# Minibinder mutations at a helix and strand site of a Volvox MAGE domain protein

An arginine projects from a strand of the target, a MAGE domain-containing protein from Volvox carteri f. nagariensis, beside a largely nonpolar helix face. A helical minibinder of 64 residues covers both features. All structures and binding outcomes described here are computational estimates, and none has been measured.

Target sequence: MAAKVLKGYLFEAVMHAALATGGKFDVLPLDPKTLERGKEEKLDIPECKQYNIFTDNEVHGMMSTKMDTYLRPKSSNFPVIDALMVLAMYLFQMTVSAMKEINADDLEDVFKRLGISAPGQEGRQPSLYFVVDPSIYNKFKVRAGTKKRKACEEREAAWPPDPKKHERSANTRLYILRGCSSCSPGGSTG

Starting binder sequence: MERAEEIRRRLEKLSIEELEKLFFKLFGEKGFSPEEIRKALNALSNSPFARYDIISIMIKILQA

The target helix presents L6, Y9, L10, A13, V14 and A17, while its strands carry Y51, I53 and the arginine, R72. The binder approaches with helices 2, 3 and 4. Each mutant is made from, and compared with, the best design so far, initially the starting binder. Mutated positions always belong to the binder.

## E36Q+P48F+F49M

E36Q+P48F+F49M is predicted to weaken binding greatly. Originally, E36 in helix 3 grazes target C183, while in helix 4 P48 rests on target Y51 and F49 spreads across Y51, I53, Y70 and R72. The mutant has no reliable modelled placement. Losing a rigid proline and a flat ring together may unsettle the strand-facing end of helix 4.

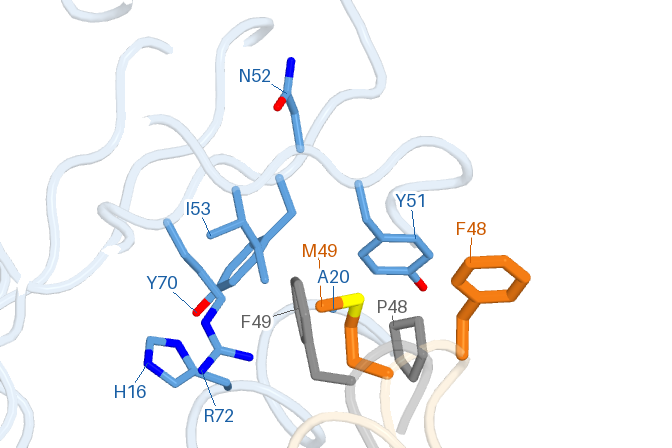
F49M and P48F near target Y51, I53, Y70 and R72, with old side chains gray, new ones orange and target residues blue. Dashes in these pictures mark polar contacts in a single prediction; some don't hold up in repeat predictions, and the text doesn't count them.

## L44I+N46H+D53N

Predicted affinity is lower for L44I+N46H+D53N. I44 in helix 3 keeps leucine's contacts with target A13 and V14, while loop residue H46 loses a faint contact with target T21. In helix 4, neutral N53 replaces aspartate's salt bridge to target R72 with a hydrogen bond, a plausible cost. Binder F49 also leaves target I53 and R72, and binder F27 leaves target L6.

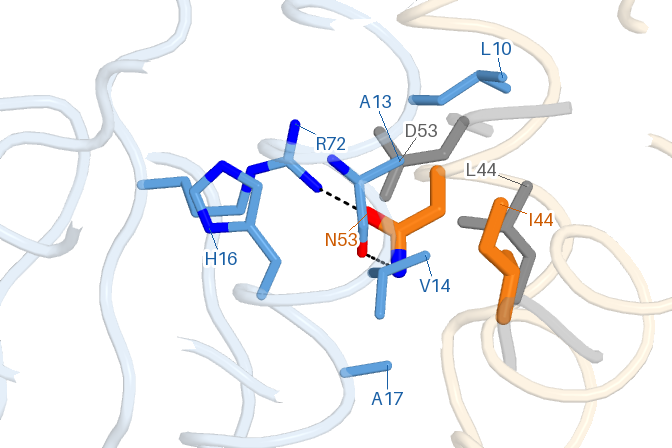
D53N and L44I with target A13, V14 and R72.

## F23W+P48G+D53E

F23W+P48G+D53E is predicted to be very harmful, and the complex cannot be modelled with confidence. F23 in helix 2 originally just reaches target L10, P48 meets target Y51, and D53 pairs with target R72. A larger ring, a more flexible backbone and a longer acid could each disturb the fit.

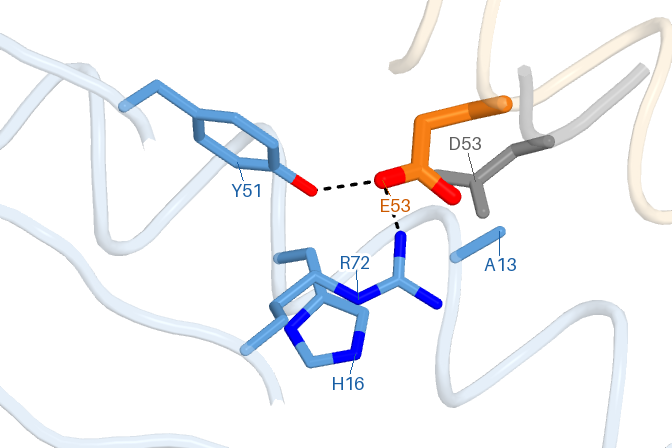
D53E with target A13, H16, Y51 and R72.

## F32V+P48R

F32V+P48R is predicted to impair binding. Loop residue F32 covers target A3, L6 and K7, whereas the smaller valine only brushes L6, probably leaving nonpolar surface exposed. R48 still meets target Y51, but the binder shifts, losing contacts with target M1, V14 and Y70.

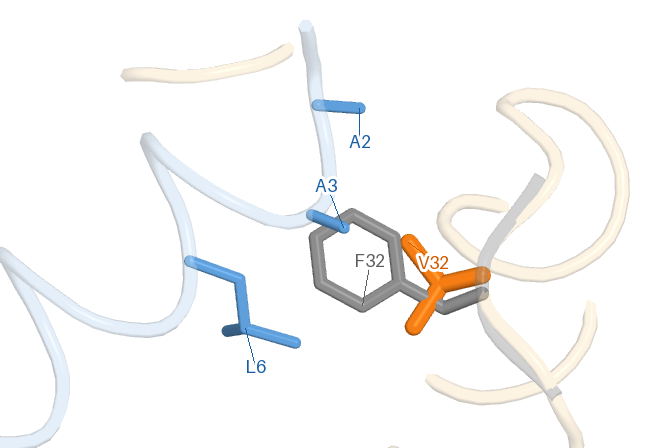
F32V with target A2, A3 and L6, the old binder superposed on the new pose.

## K30Q+K39N+F49Q

With K30Q+K39N+F49Q, predicted affinity falls. Q30 in helix 2 still lies against target L6, and N39 in helix 3, like the lysine, only skims target S182. Q49 retains target Y51 but gives up I53, Y70 and R72, and binder I57 loses target Y9. The reduced packing may matter, although no single mutation can be blamed.

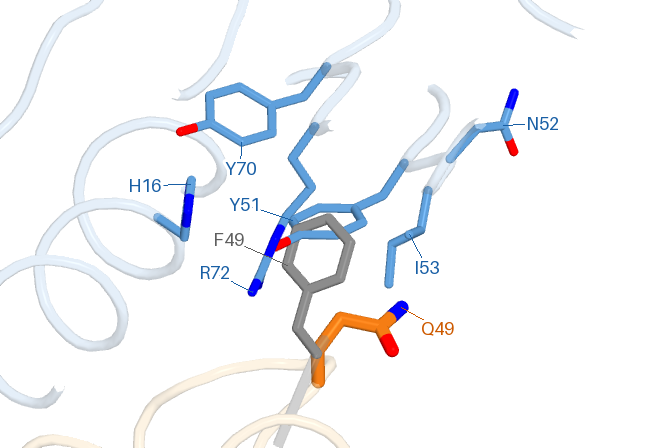
F49Q with target Y51, I53, Y70 and R72.

## F27I+P48H+I57S

F27I+P48H+I57S is predicted to impair binding severely, leaving no dependable model of the complex. Besides replacing the proline at target Y51, it alters both F27 in helix 2, which covers target L6 and L10, and I57 in helix 4, which covers target Y9 and L10. A small, polar serine is probably a poor match for this oily surface.

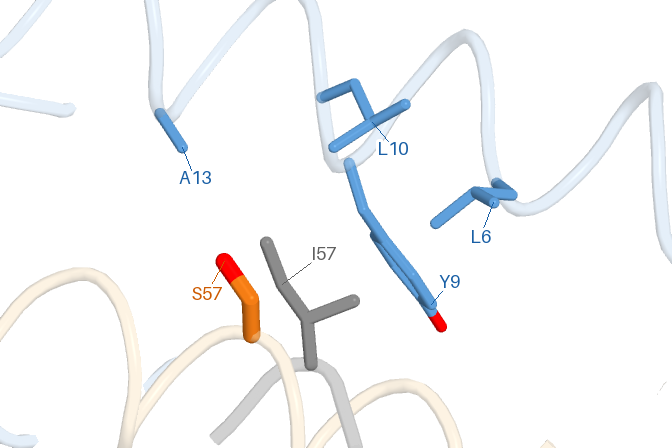
I57S with target L6, Y9, L10 and A13.

## F27M+I61F

F27M+I61F is predicted to weaken binding. Methionine only grazes target L10, where F27 lies against both L6 and L10. F61 in helix 4 keeps isoleucine's contact with target L6, but binder A64 loses target M1. The added bulk apparently brings no compensating contact.

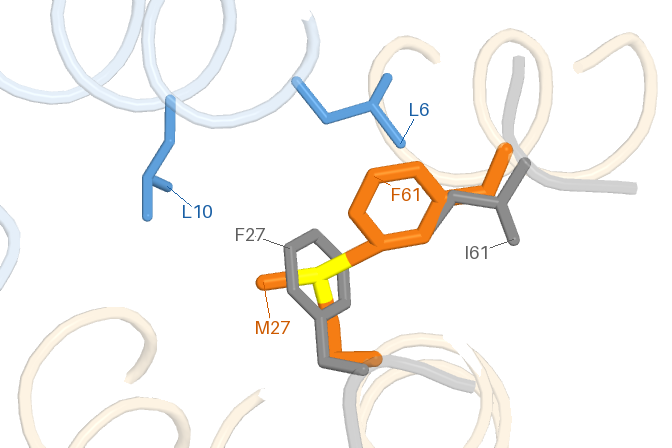
I61F and F27M with target L6 and L10.

## K39N+L44I+K60Y

K39N+L44I+K60Y is predicted to strengthen binding. N39 remains marginal at target S182, and I44 still covers target A13 and V14. The clearest change is in helix 4, where K60 meets only target Y9 but tyrosine reaches V5 and L6 as well. Its broad ring plausibly buries more of the nonpolar helix, although it is not tested alone and binder A64 loses target M1. All three mutations are carried forward.

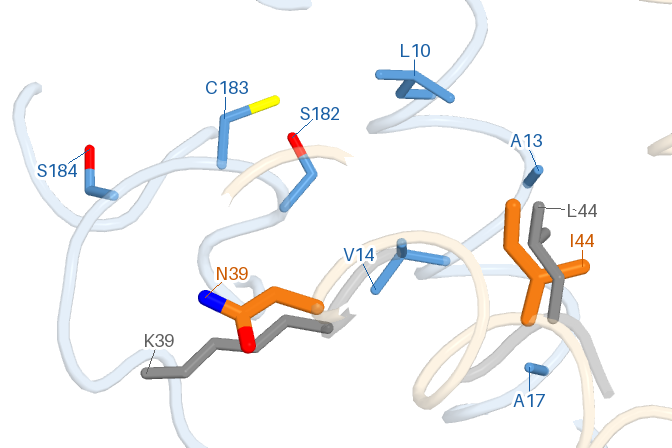
L44I and K39N with target A13, V14, S182 and C183.

## K30F+A40R+D53Q

Predicted affinity drops sharply with K30F+A40R+D53Q, and no trustworthy binding mode emerges. In the best design so far, K30 touches target L6 and A40 in helix 3 sits against target L10. Arginine puts bulk and charge into that probably tight space, while Q53 removes the charge that pairs with target R72.

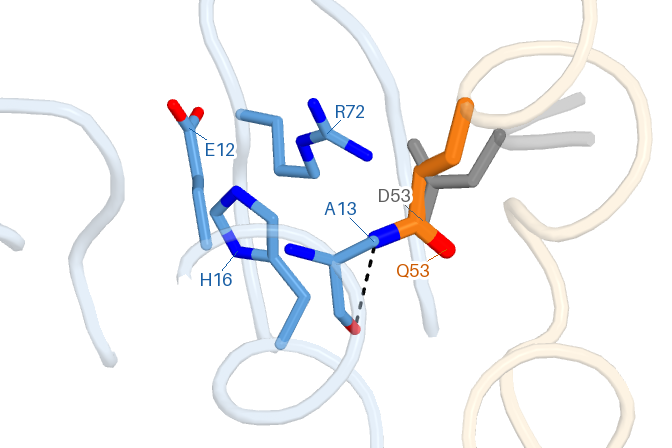
D53Q with target E12, A13, H16 and R72.

## F23H+F32Y+A40S

F23H+F32Y+A40S is predicted to be highly harmful, with the binder's position left uncertain. All three original side chains contact target L10, and F32 also meets target L6, K7 and C183. Each replacement adds a polar group, which may be costly to bury around a leucine.

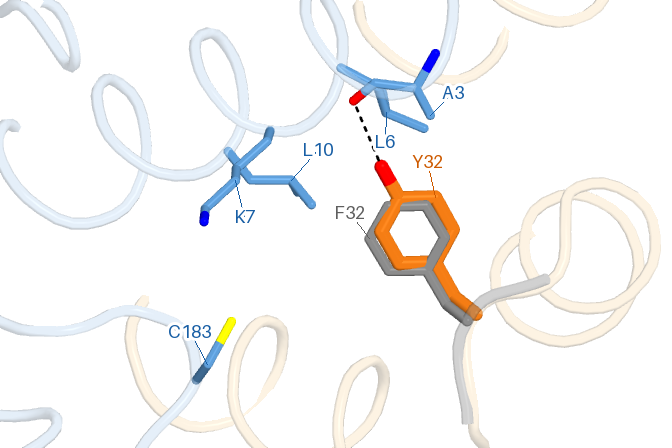
F32Y with target L6, K7, L10 and C183.

## F27L+K30Q

F27L+K30Q is predicted to improve binding. L27 keeps target L10 but releases L6, which Q30 touches just as lysine does. The contacts do not explain the gain, though removing a positive charge near target K7 might contribute. Both mutations join the best design so far.

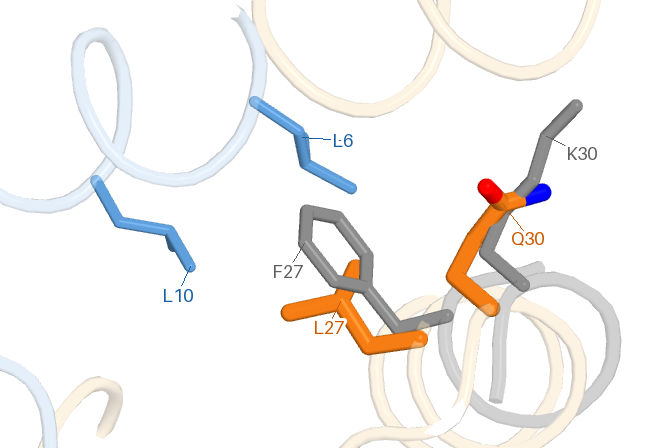
F27L and K30Q with target L6 and L10.

## F32T+N39Q+I57V

For F32T+N39Q+I57V, predicted affinity is much lower. Threonine reduces the broad footprint of F32 to a light touch on target L6, and V57 holds target L10 but loses Y9. Q39 gains firmer contact with target S182 and a hydrogen bond to the S184 backbone. That gain at the loop seems insufficient to offset shrinking the side chains on the target helix.

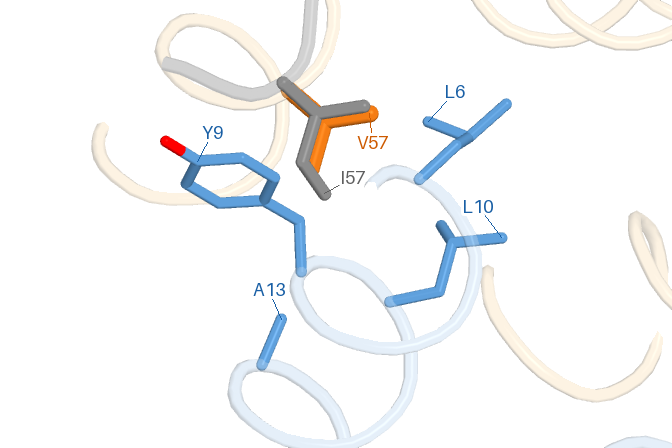
I57V with target L6, Y9, L10 and A13.

## F32Y+F49I+I57M

F32Y+F49I+I57M is predicted to weaken binding drastically, and the binder cannot be placed reliably. The mutations add a hydroxyl near target L6 and L10, remove the ring beside target Y51, and put a flexible chain where I57 meets target Y9 and L10. Both mutants containing F32Y fare badly, which casts suspicion on the hydroxyl without isolating it.

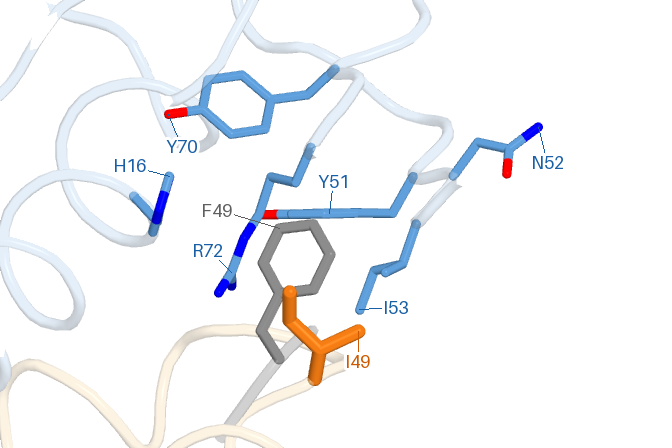
F49I with target Y51, I53, Y70 and R72.

## L27M+S47D+Y60Q

L27M+S47D+Y60Q is predicted to do great harm to binding. M27 only brushes target L6 and L10, while loop residue D47 keeps serine's contact with target A17, placing a charge by a nonpolar side chain. Q60 touches target M1 and hydrogen-bonds to Y9 but abandons V5 and L6, suggesting that polar contact is a poor substitute for the ring. Binder Y52 also loses target R72.

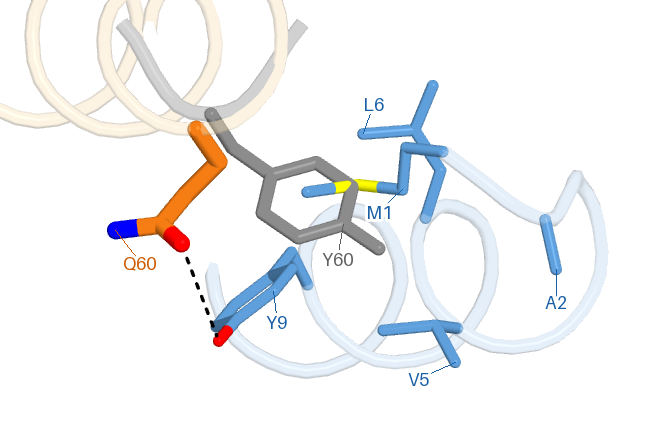
Y60Q with target M1, V5, L6 and Y9.

## I44A+F49R

I44A+F49R is predicted to impair binding heavily and yields no credible bound arrangement. Alanine is probably too short to cover target A13 and V14 as isoleucine does. Arginine replaces a ring that touches target R72, so like charges may also repel.

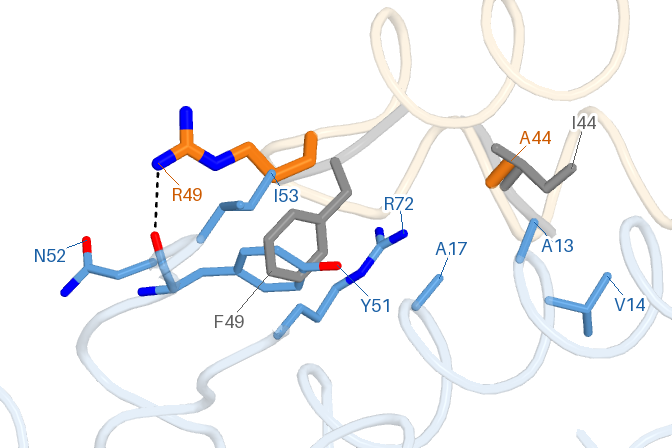
F49R and I44A with target A13, V14, Y51 and R72.

## F23M+N46Q+D53E

Predicted affinity is far lower with F23M+N46Q+D53E. E53 preserves the contact with target A13 and the salt bridge to R72, and Q46 remains marginal at target T21. However, M23 loses target L10, as does binder L27, and binder I57 loses target Y9, although binder A40 gains contact with L10. The salt bridge thus appears insufficient when the helix packing loosens.

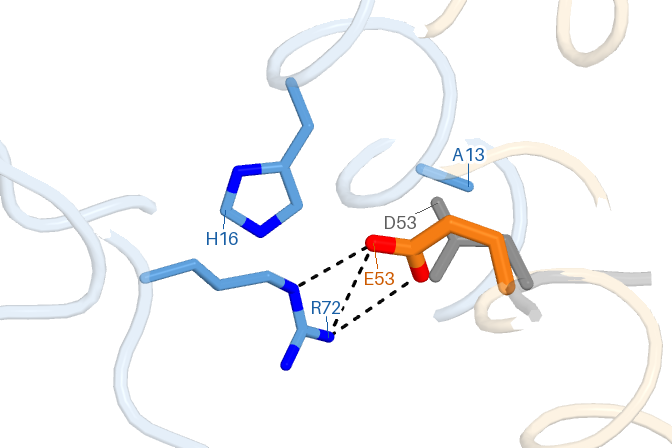
D53E with target A13, H16 and R72.

## R8K+S45G+F49Q

R8K+S45G+F49Q is predicted to be helpful, and all three mutations are retained. Neither position 8 in helix 1 nor loop position 45 makes steady target contact before or after. Q49 keeps only target Y51, while binder S47 and P48 lose target A17 and Y51, respectively. These contacts do not account for the improvement, though glycine might relax the loop. Because F49Q also occurs in an earlier mutant with lower predicted affinity, its own effect is unresolved.

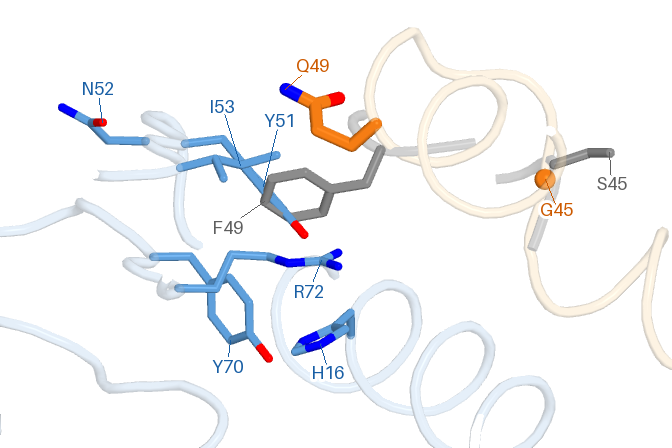
F49Q and S45G with target Y51, I53, Y70 and R72.

## The final design

The best design overall carries R8K+F27L+K30Q+K39N+L44I+S45G+F49Q+K60Y. Its predicted affinity is far higher than that of the starting binder, and its interface is modelled with confidence.

Final binder sequence: MERAEEIKRRLEKLSIEELEKLFFKLLGEQGFSPEEIRNALNAIGNSPQARYDIISIMIYILQA

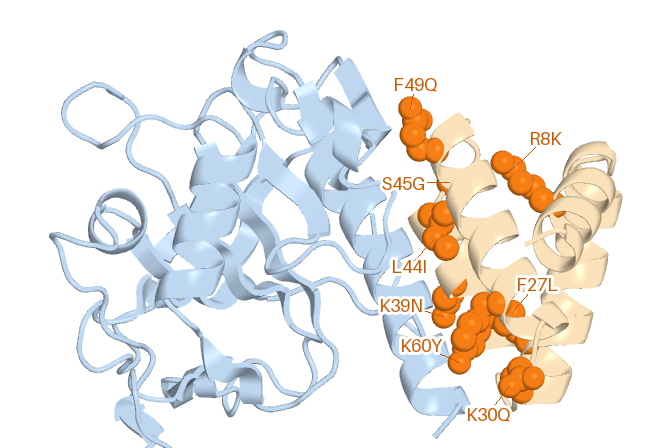
The final complex, with the target pale blue, the binder pale orange and side chains that differ from the start shown as orange spheres.

## What the target wants from a binder

The predictions favor close, mostly nonpolar coverage of the target helix. Binder F32 supplies a phenyl ring over target L6, K7 and L10, and binder Y60 an aromatic ring over target V5 and Y9. Branched aliphatic side chains suit binder positions 27, 44, 57 and 61: L27 meets target L10, I44 meets A13 and V14, I57 meets Y9 and L10, and I61 meets L6. Binder A43 and neutral Q30 add contact with target V14 and L6, respectively.

At the strands, the predictions favor keeping binder D53 paired with target R72, alongside binder Y52 against target I53. Position 49 need not be aromatic, since glutamine serves against target Y51 in the final design.

The changes to avoid are shrinking F32, I44 or I57, crowding target L10 with polar groups, neutralizing or lengthening D53, and trading helix coverage for peripheral hydrogen bonds. Every mutant replacing F23 or P48 also has lower predicted affinity. Because mutations always come in combination, these preferences remain inferences about individual positions.